The target is the bacterial hydrogenase maturation factor HypA.

Target sequence: MHELSLAQEIAHLVLNVAAQKGAKSVLRIELEIGELSFLSLEQVKFWLKACLEGTIASKAEVILLTVKPVVRCDSCGYEGDIQVEETEVLHFILPVLLCPGCGSDRVEVVQGRDCILRRIEVEV

Starting nanobody, numbered sequentially along the chain: QVQLQESGGGLVQAGGSLRLSCAASGSLFGIGMLTWYRQAPGKQREWVATMSRNGKLYYASSVEGRFTLSRDNAKNTVYLQMNSLKPEDTAVYYCNLFLDILDYWGQGTQVTVSS

All structures and changes in binding described here come from computer prediction, and none was measured in the lab.

The first mutant combines Lys56→Thr in the binder's CDR2 with Phe98→Ala in CDR3, and is predicted to impair binding. Phe98 lies against the target's Gln8, Ala11, His12 and Cys51, spanning two helices, whereas Lys56 only grazes the target's Glu53. The mutant has no reliable placement on HypA. Shrinking a well-packed ring to a methyl group is the likelier cause, though the two changes are not separated. The starting design remains the current lead.

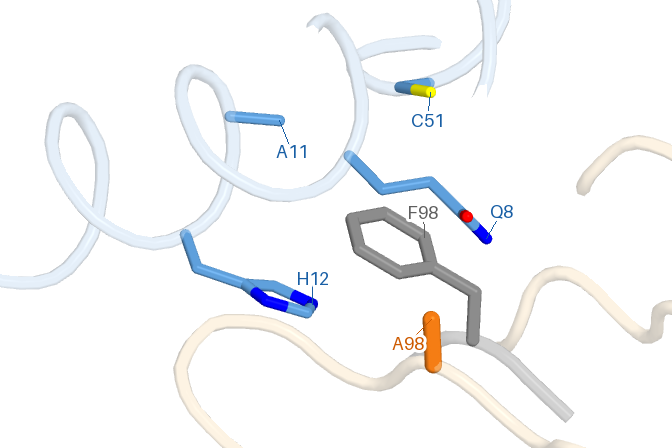
Phe98→Ala beside the target's Gln8, Ala11, His12 and Cys51, with the old side chain in gray, the new one in orange and target residues in blue. Throughout, dashed lines are the polar contacts of just the one model drawn; some don't hold up in repeat predictions, and the text doesn't count them.

Arg53→Phe, in CDR2, scores below the current lead. The arginine hydrogen-bonds to the target's backbone at Cys51 and Glu53, where a helix gives way to a loop. A phenyl ring cannot donate such bonds and is much less flexible. Either property may explain why the model no longer settles on a binding position.

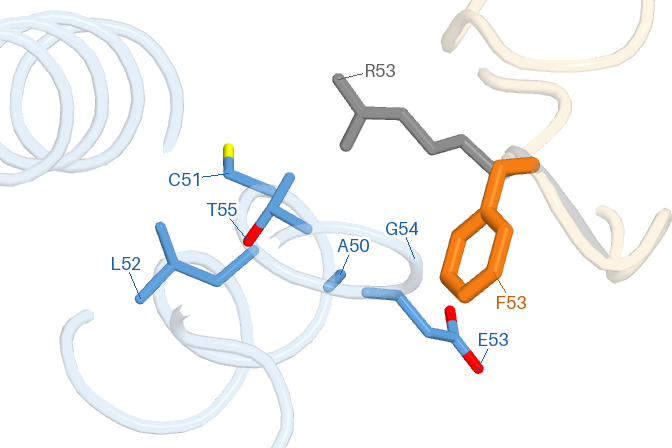
Arg53→Phe, overlaid on the earlier design's pose, near the target's Cys51, Glu53 and neighbouring residues.

Pairing Ser52→Thr in CDR2 with Asn96→His in CDR3 is predicted to improve binding. Both positions are peripheral. Ser52 brushes the target's Glu53, and threonine, which keeps the hydroxyl and adds a methyl, also brushes Ala50. Residue 96 just reaches the target's Gln8 before and after. Meanwhile, the binder's Met33 extends its packing from Cys51 to the target's Trp47 and Ala50. The nanobody may sit a little more snugly, but neither change can be credited alone. Both enter the current lead.

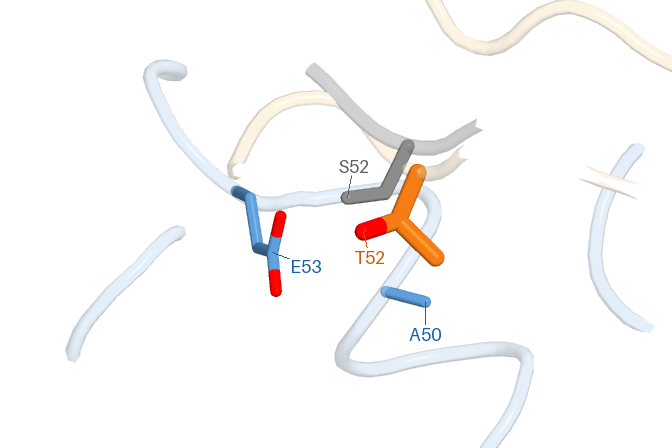
Ser52→Thr with the target's Ala50 and Glu53.

With Phe98→Arg alone, the mutant ranks far worse, and its placement becomes uncertain. A flat, nonpolar ring has been replaced by a flexible, charged chain. Burying a charge against the target's Ala11 and Cys51 would mean stripping away water with little in return, so this site probably needs a hydrophobic occupant.

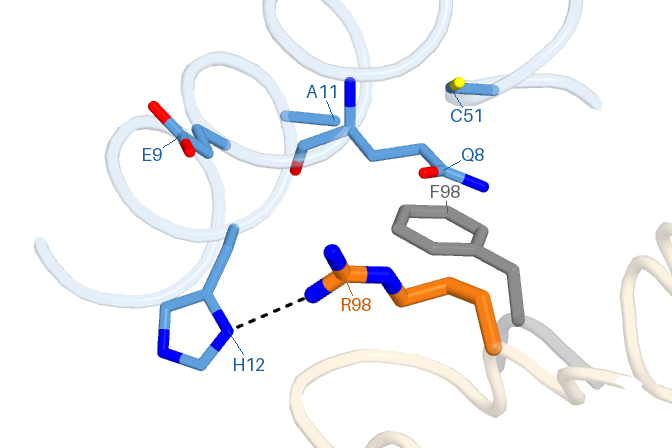
Phe98→Arg among the target's Gln8, Glu9, Ala11, His12 and Cys51.

Thr50→Arg in CDR2, together with Phe98→Leu, scores far below the current lead. The compact Thr50 rests on the target's Trp47, where a long, charged side chain may not fit. Leucine keeps position 98 hydrophobic but lacks the ring's broad face. No dependable complex emerges, and either change could be responsible.

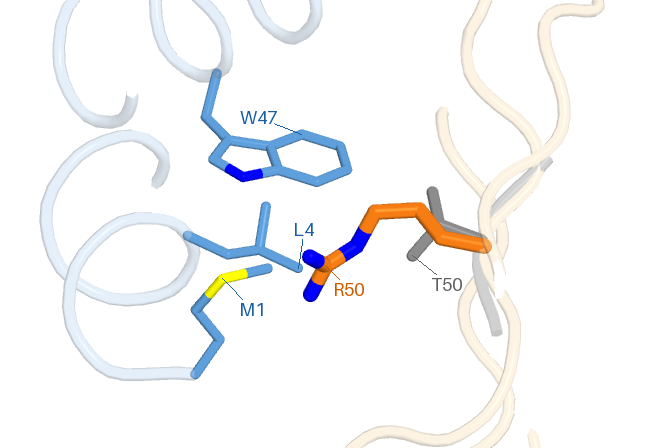
Thr50→Arg, superimposed on the earlier design's pose, with the target's Met1, Leu4 and Trp47.

The next mutant carries Arg53→His and, in CDR3, Ile101→Ser. It is predicted to impair binding severely. In the current lead, Arg53 lies against the target's Glu53 and bonds to its backbone, while Ile101 covers Leu15 and Asn16 on the first helix. Histidine has less reach than arginine, and serine offers almost no nonpolar surface to a leucine. Two separate patches are thus disturbed at once, and the model cannot place the mutant with confidence.

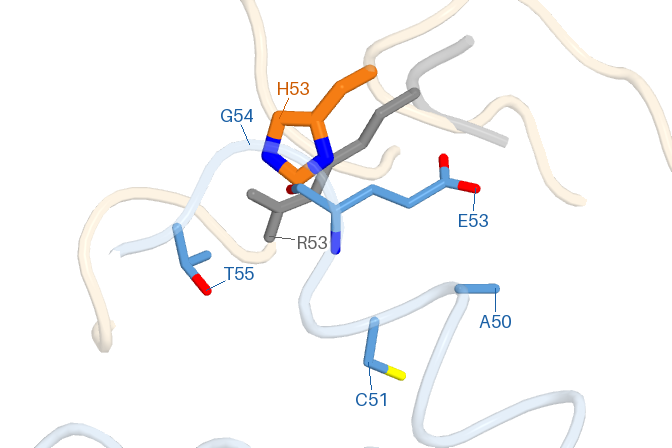
Arg53→His near the target's Ala50, Cys51, Glu53, Gly54 and Thr55.

Thr50→Pro with Thr52→Ser ranks worse than the current lead. Proline still packs against the target's Trp47, as threonine does, and Ser52 makes a hydrogen bond to the target's Glu53 where Thr52 has only glancing contacts. These contacts do not explain the decline. Proline lacks a backbone NH and may strain the strand leading into CDR2, although undoing the earlier change at position 52 could also contribute.

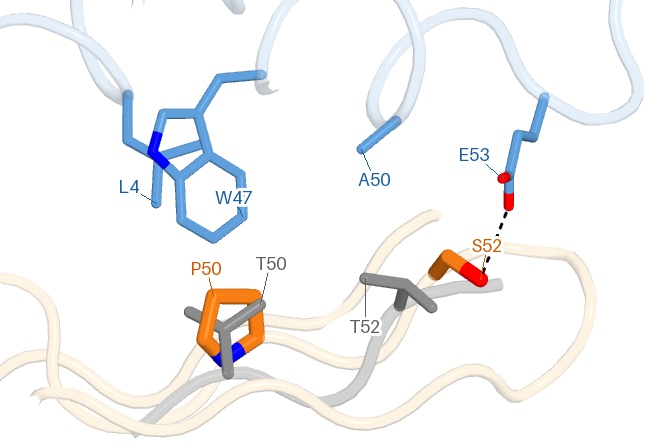
Thr50→Pro and Thr52→Ser with the target's Leu4, Trp47, Ala50 and Glu53.

A large drop in predicted binding follows Tyr58→Phe in CDR2 combined with Phe98→Leu. Tyr58 leans on the target's aromatic pair, Phe46 and Trp47, and phenylalanine removes only its hydroxyl. Nevertheless, the mutant has no well-defined position on the target. Suspicion falls more on Leu98, which reshapes a side chain seated between two helices, but a role for the hydroxyl is not excluded.

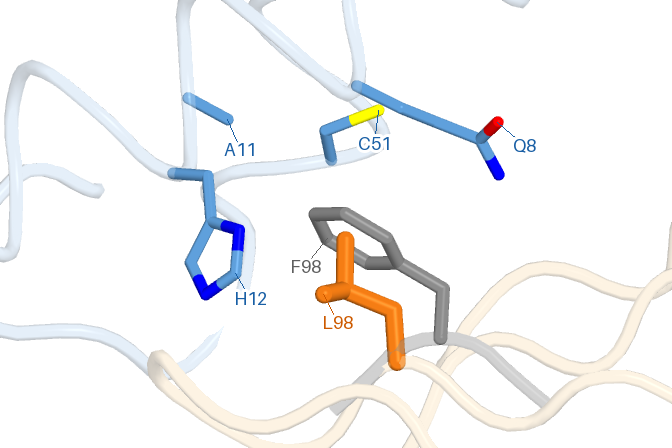
Phe98→Leu with the target's Gln8, Ala11, His12 and Cys51.

Arg53→Pro alongside Phe98→Leu also scores far below the current lead, again without a trustworthy pose. Proline gives up arginine's hydrogen bond to the backbone of the target's Glu53 and constrains the CDR2 turn. Leu98 has now accompanied a large loss with three different partners. This suggests that hydrophobicity alone is insufficient there, even though leucine is never tested by itself.

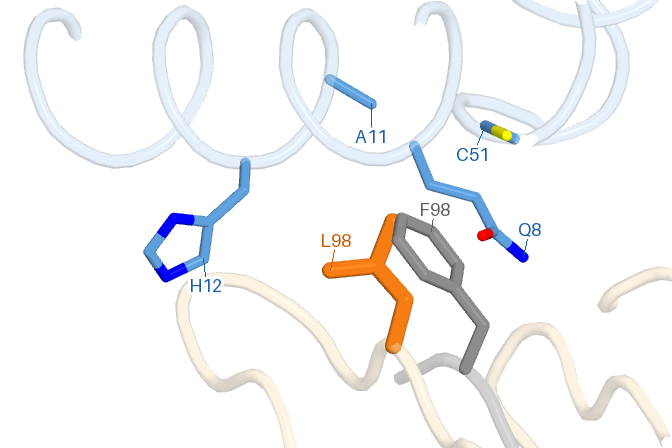
Phe98→Leu shown against Gln8, Ala11, His12 and Cys51 of the target.

Two CDR3 changes, Phe98→Tyr and Leu102→Trp, are together predicted to impair binding. This time the complex holds its shape. Tyr98 still meets the target's Gln8, His12 and Cys51 but loses Ala11, perhaps because the hydroxyl displaces the ring. Trp102, for all its bulk, only skims the target's His12, just as leucine does. An aromatic ring at 98 seems to preserve the binding arrangement, though the cost cannot be divided between the changes.

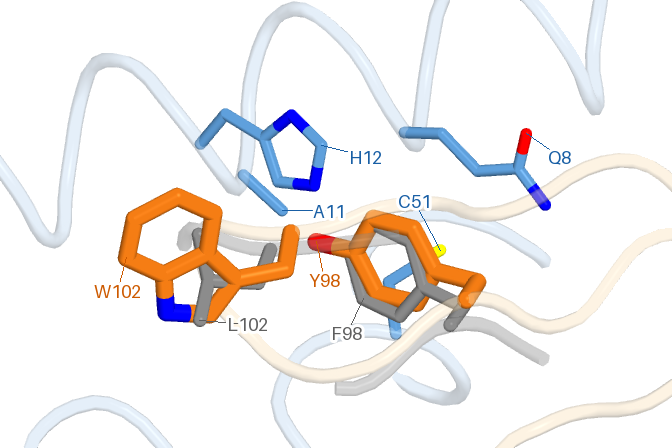
Phe98→Tyr and Leu102→Trp with the target's Gln8, Ala11, His12 and Cys51.

The combination of Phe98→Ile and Leu102→Gly ranks far worse, and no convincing complex is found. Isoleucine branches close to the backbone and is unlikely to reproduce the ring's reach from the target's Gln8 across to Cys51. Leu102 has little contact with the target, but glycine there could loosen CDR3. The result fits a preference for phenylalanine at 98 without isolating it.

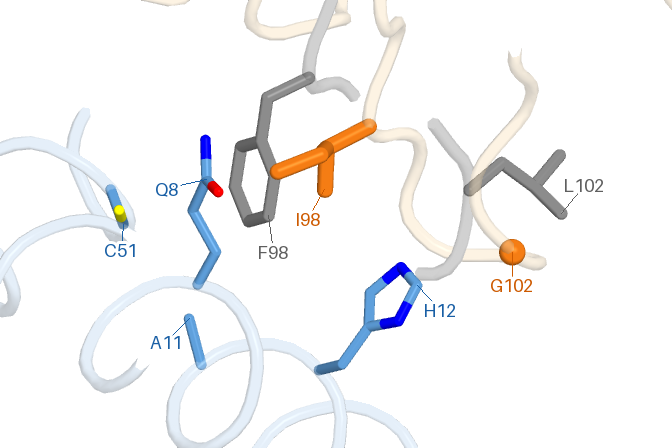
Phe98→Ile and Leu102→Gly near the target's Gln8, Ala11, His12 and Cys51.

Met33→Glu, a single change in CDR1, is predicted to impair binding greatly. Methionine fits against the target's Trp47, Ala50 and Cys51, a largely nonpolar stretch of helix. Glutamate is similar in length, but its carboxylate would find no positive partner among those residues. The model cannot seat the mutant reliably, most plausibly because that charge is costly to bury.

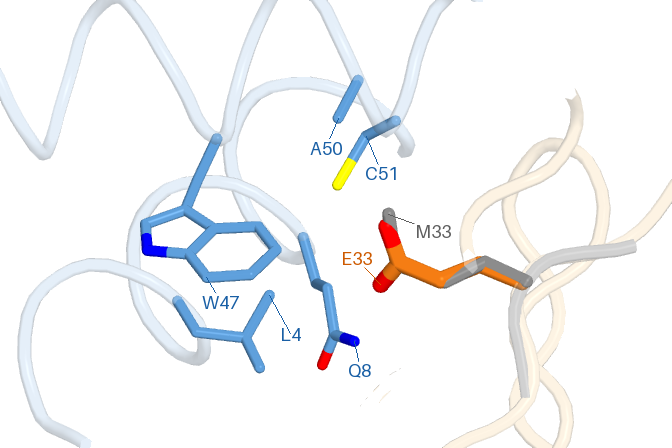
Met33→Glu, laid onto the earlier design's pose, with the target's Leu4, Gln8, Trp47, Ala50 and Cys51.

Asp100→Gly, in CDR3, scores above the current lead. Residue 100 hydrogen-bonds to the target's His12 through its own backbone, so the bond survives removal of the side chain. The backbone of the binder's Ile101 now bonds to His12 as well. Some packing is lost: Met33 with the target's Trp47, Arg53 with its Glu53, and Phe98 with its His12. Glycine's freedom, or the removal of a charge, probably lets the loop present its backbone better. Gly100 joins the current lead.

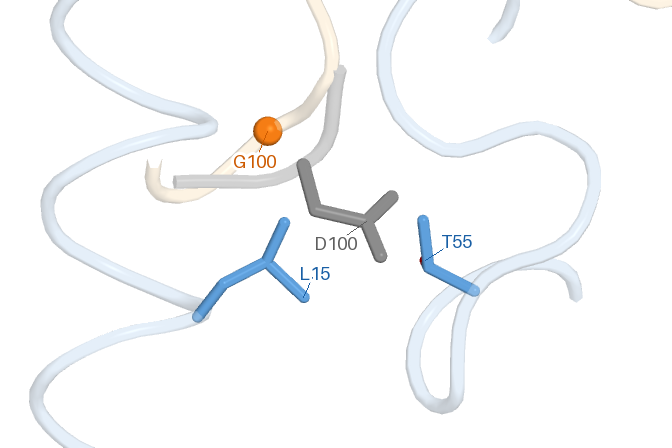
Asp100→Gly with the target's Leu15 and Thr55.

Thr52→Arg plus Gly100→Ala ranks far worse. Arg52 reaches much further than threonine, packing on the target's Phe46 and Ala50 and forming a salt bridge with Glu53. Ala100 keeps the backbone bond to His12, and Phe98 regains its contact with that histidine. However, the binder's Asn54 loses its hydrogen bond to Glu53, Ile101 leaves the target's Asn16, and the binder's framework Trp47 separates from the target's Trp47. The long arginine may push the surfaces apart, or alanine may restrict CDR3. A new salt bridge is worth judging only alongside what is lost around it.

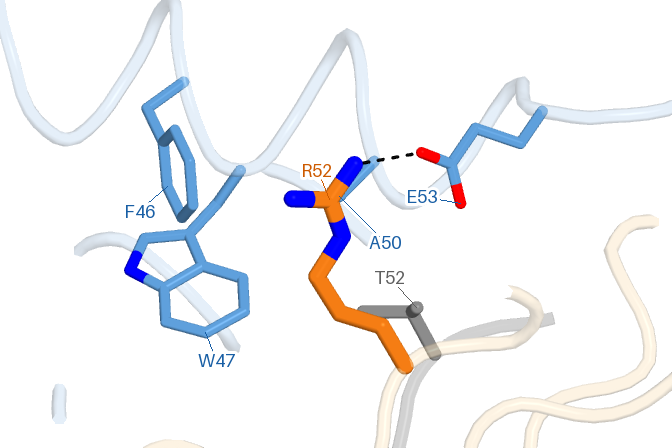
Thr52→Arg with the target's Phe46, Trp47, Ala50 and Glu53.

Asp103→Ser, in CDR3, leaves predicted binding essentially unchanged. Neither side chain makes a lasting contact with the target, so removing the charge here appears to matter little. The current lead keeps Asp103.

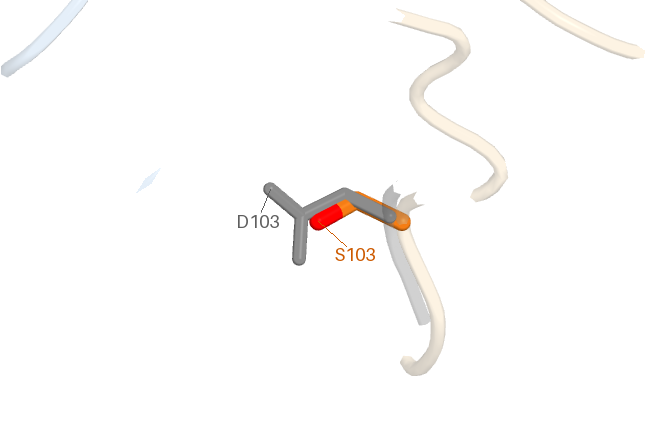
Asp103→Ser, with no target residue close enough to be drawn.

Arg53→Ala with Tyr58→Val, both in CDR2, is predicted to improve binding. Arginine's bond to the target's backbone is gone, but Ala53 packs against the target's Glu53 and hydrogen-bonds to it through its own backbone, as Asn54 now does too. Val58 retains tyrosine's contacts with the target's Phe46 and Trp47, and the binder's Lys56 comes to rest on Phe46. Smaller side chains may let CDR2 approach more closely, though their separate effects are unknown. Since alanine is tolerated at 53, the earlier loss with phenylalanine more likely reflects an awkward ring than a missing arginine. Both changes are kept.

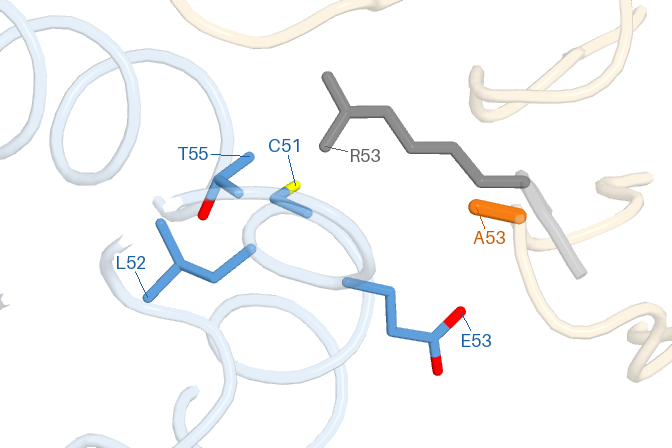
Arg53→Ala near the target's Cys51, Leu52, Glu53 and Thr55.

This mutant is the best design of the series. It carries Ser52→Thr, Arg53→Ala, Tyr58→Val, Asn96→His and Asp100→Gly, ranks far better than the starting nanobody, and has a confidently predicted interface.

Final sequence: QVQLQESGGGLVQAGGSLRLSCAASGSLFGIGMLTWYRQAPGKQREWVATMTANGKLVYASSVEGRFTLSRDNAKNTVYLQMNSLKPEDTAVYYCHLFLGILDYWGQGTQVTVSS

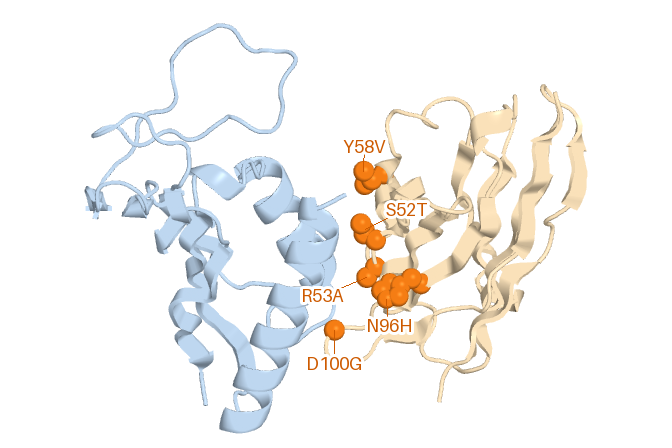
The whole final complex, with the target in pale blue, the binder in pale orange and the side chains that differ from the start as orange spheres.

For HypA, the predictions favor a binder that covers two helices with nonpolar side chains. Phe98 is central, meeting the target's Gln8, Ala11 and Cys51, and every mutant that replaces it scores lower. Met33 supplies an uncharged, flexible side chain for the target's Ala50 and Cys51, and Ile101 a hydrophobic one for Leu15 and Asn16. The binder's Trp47 covers the target's Met1, Leu4 and Trp47. Compact Thr50 and Val58 also rest on that target tryptophan, with Val58 and Lys56 reaching Phe46.

At the polar edges, the predictions favor small residues and backbone hydrogen bonds. Gly100 and Ile101 engage the target's His12 in this way, and Ala53 and Asn54 engage its Glu53, supported by a hydrogen bond from Thr52. The clearest things to avoid are glutamate at 33, arginine at 98 and phenylalanine at 53. Less certainly, because they appear only in double mutants, the predictions also disfavor aliphatic replacements at 98, arginine at 50 or 52, proline in CDR2 and serine at 101.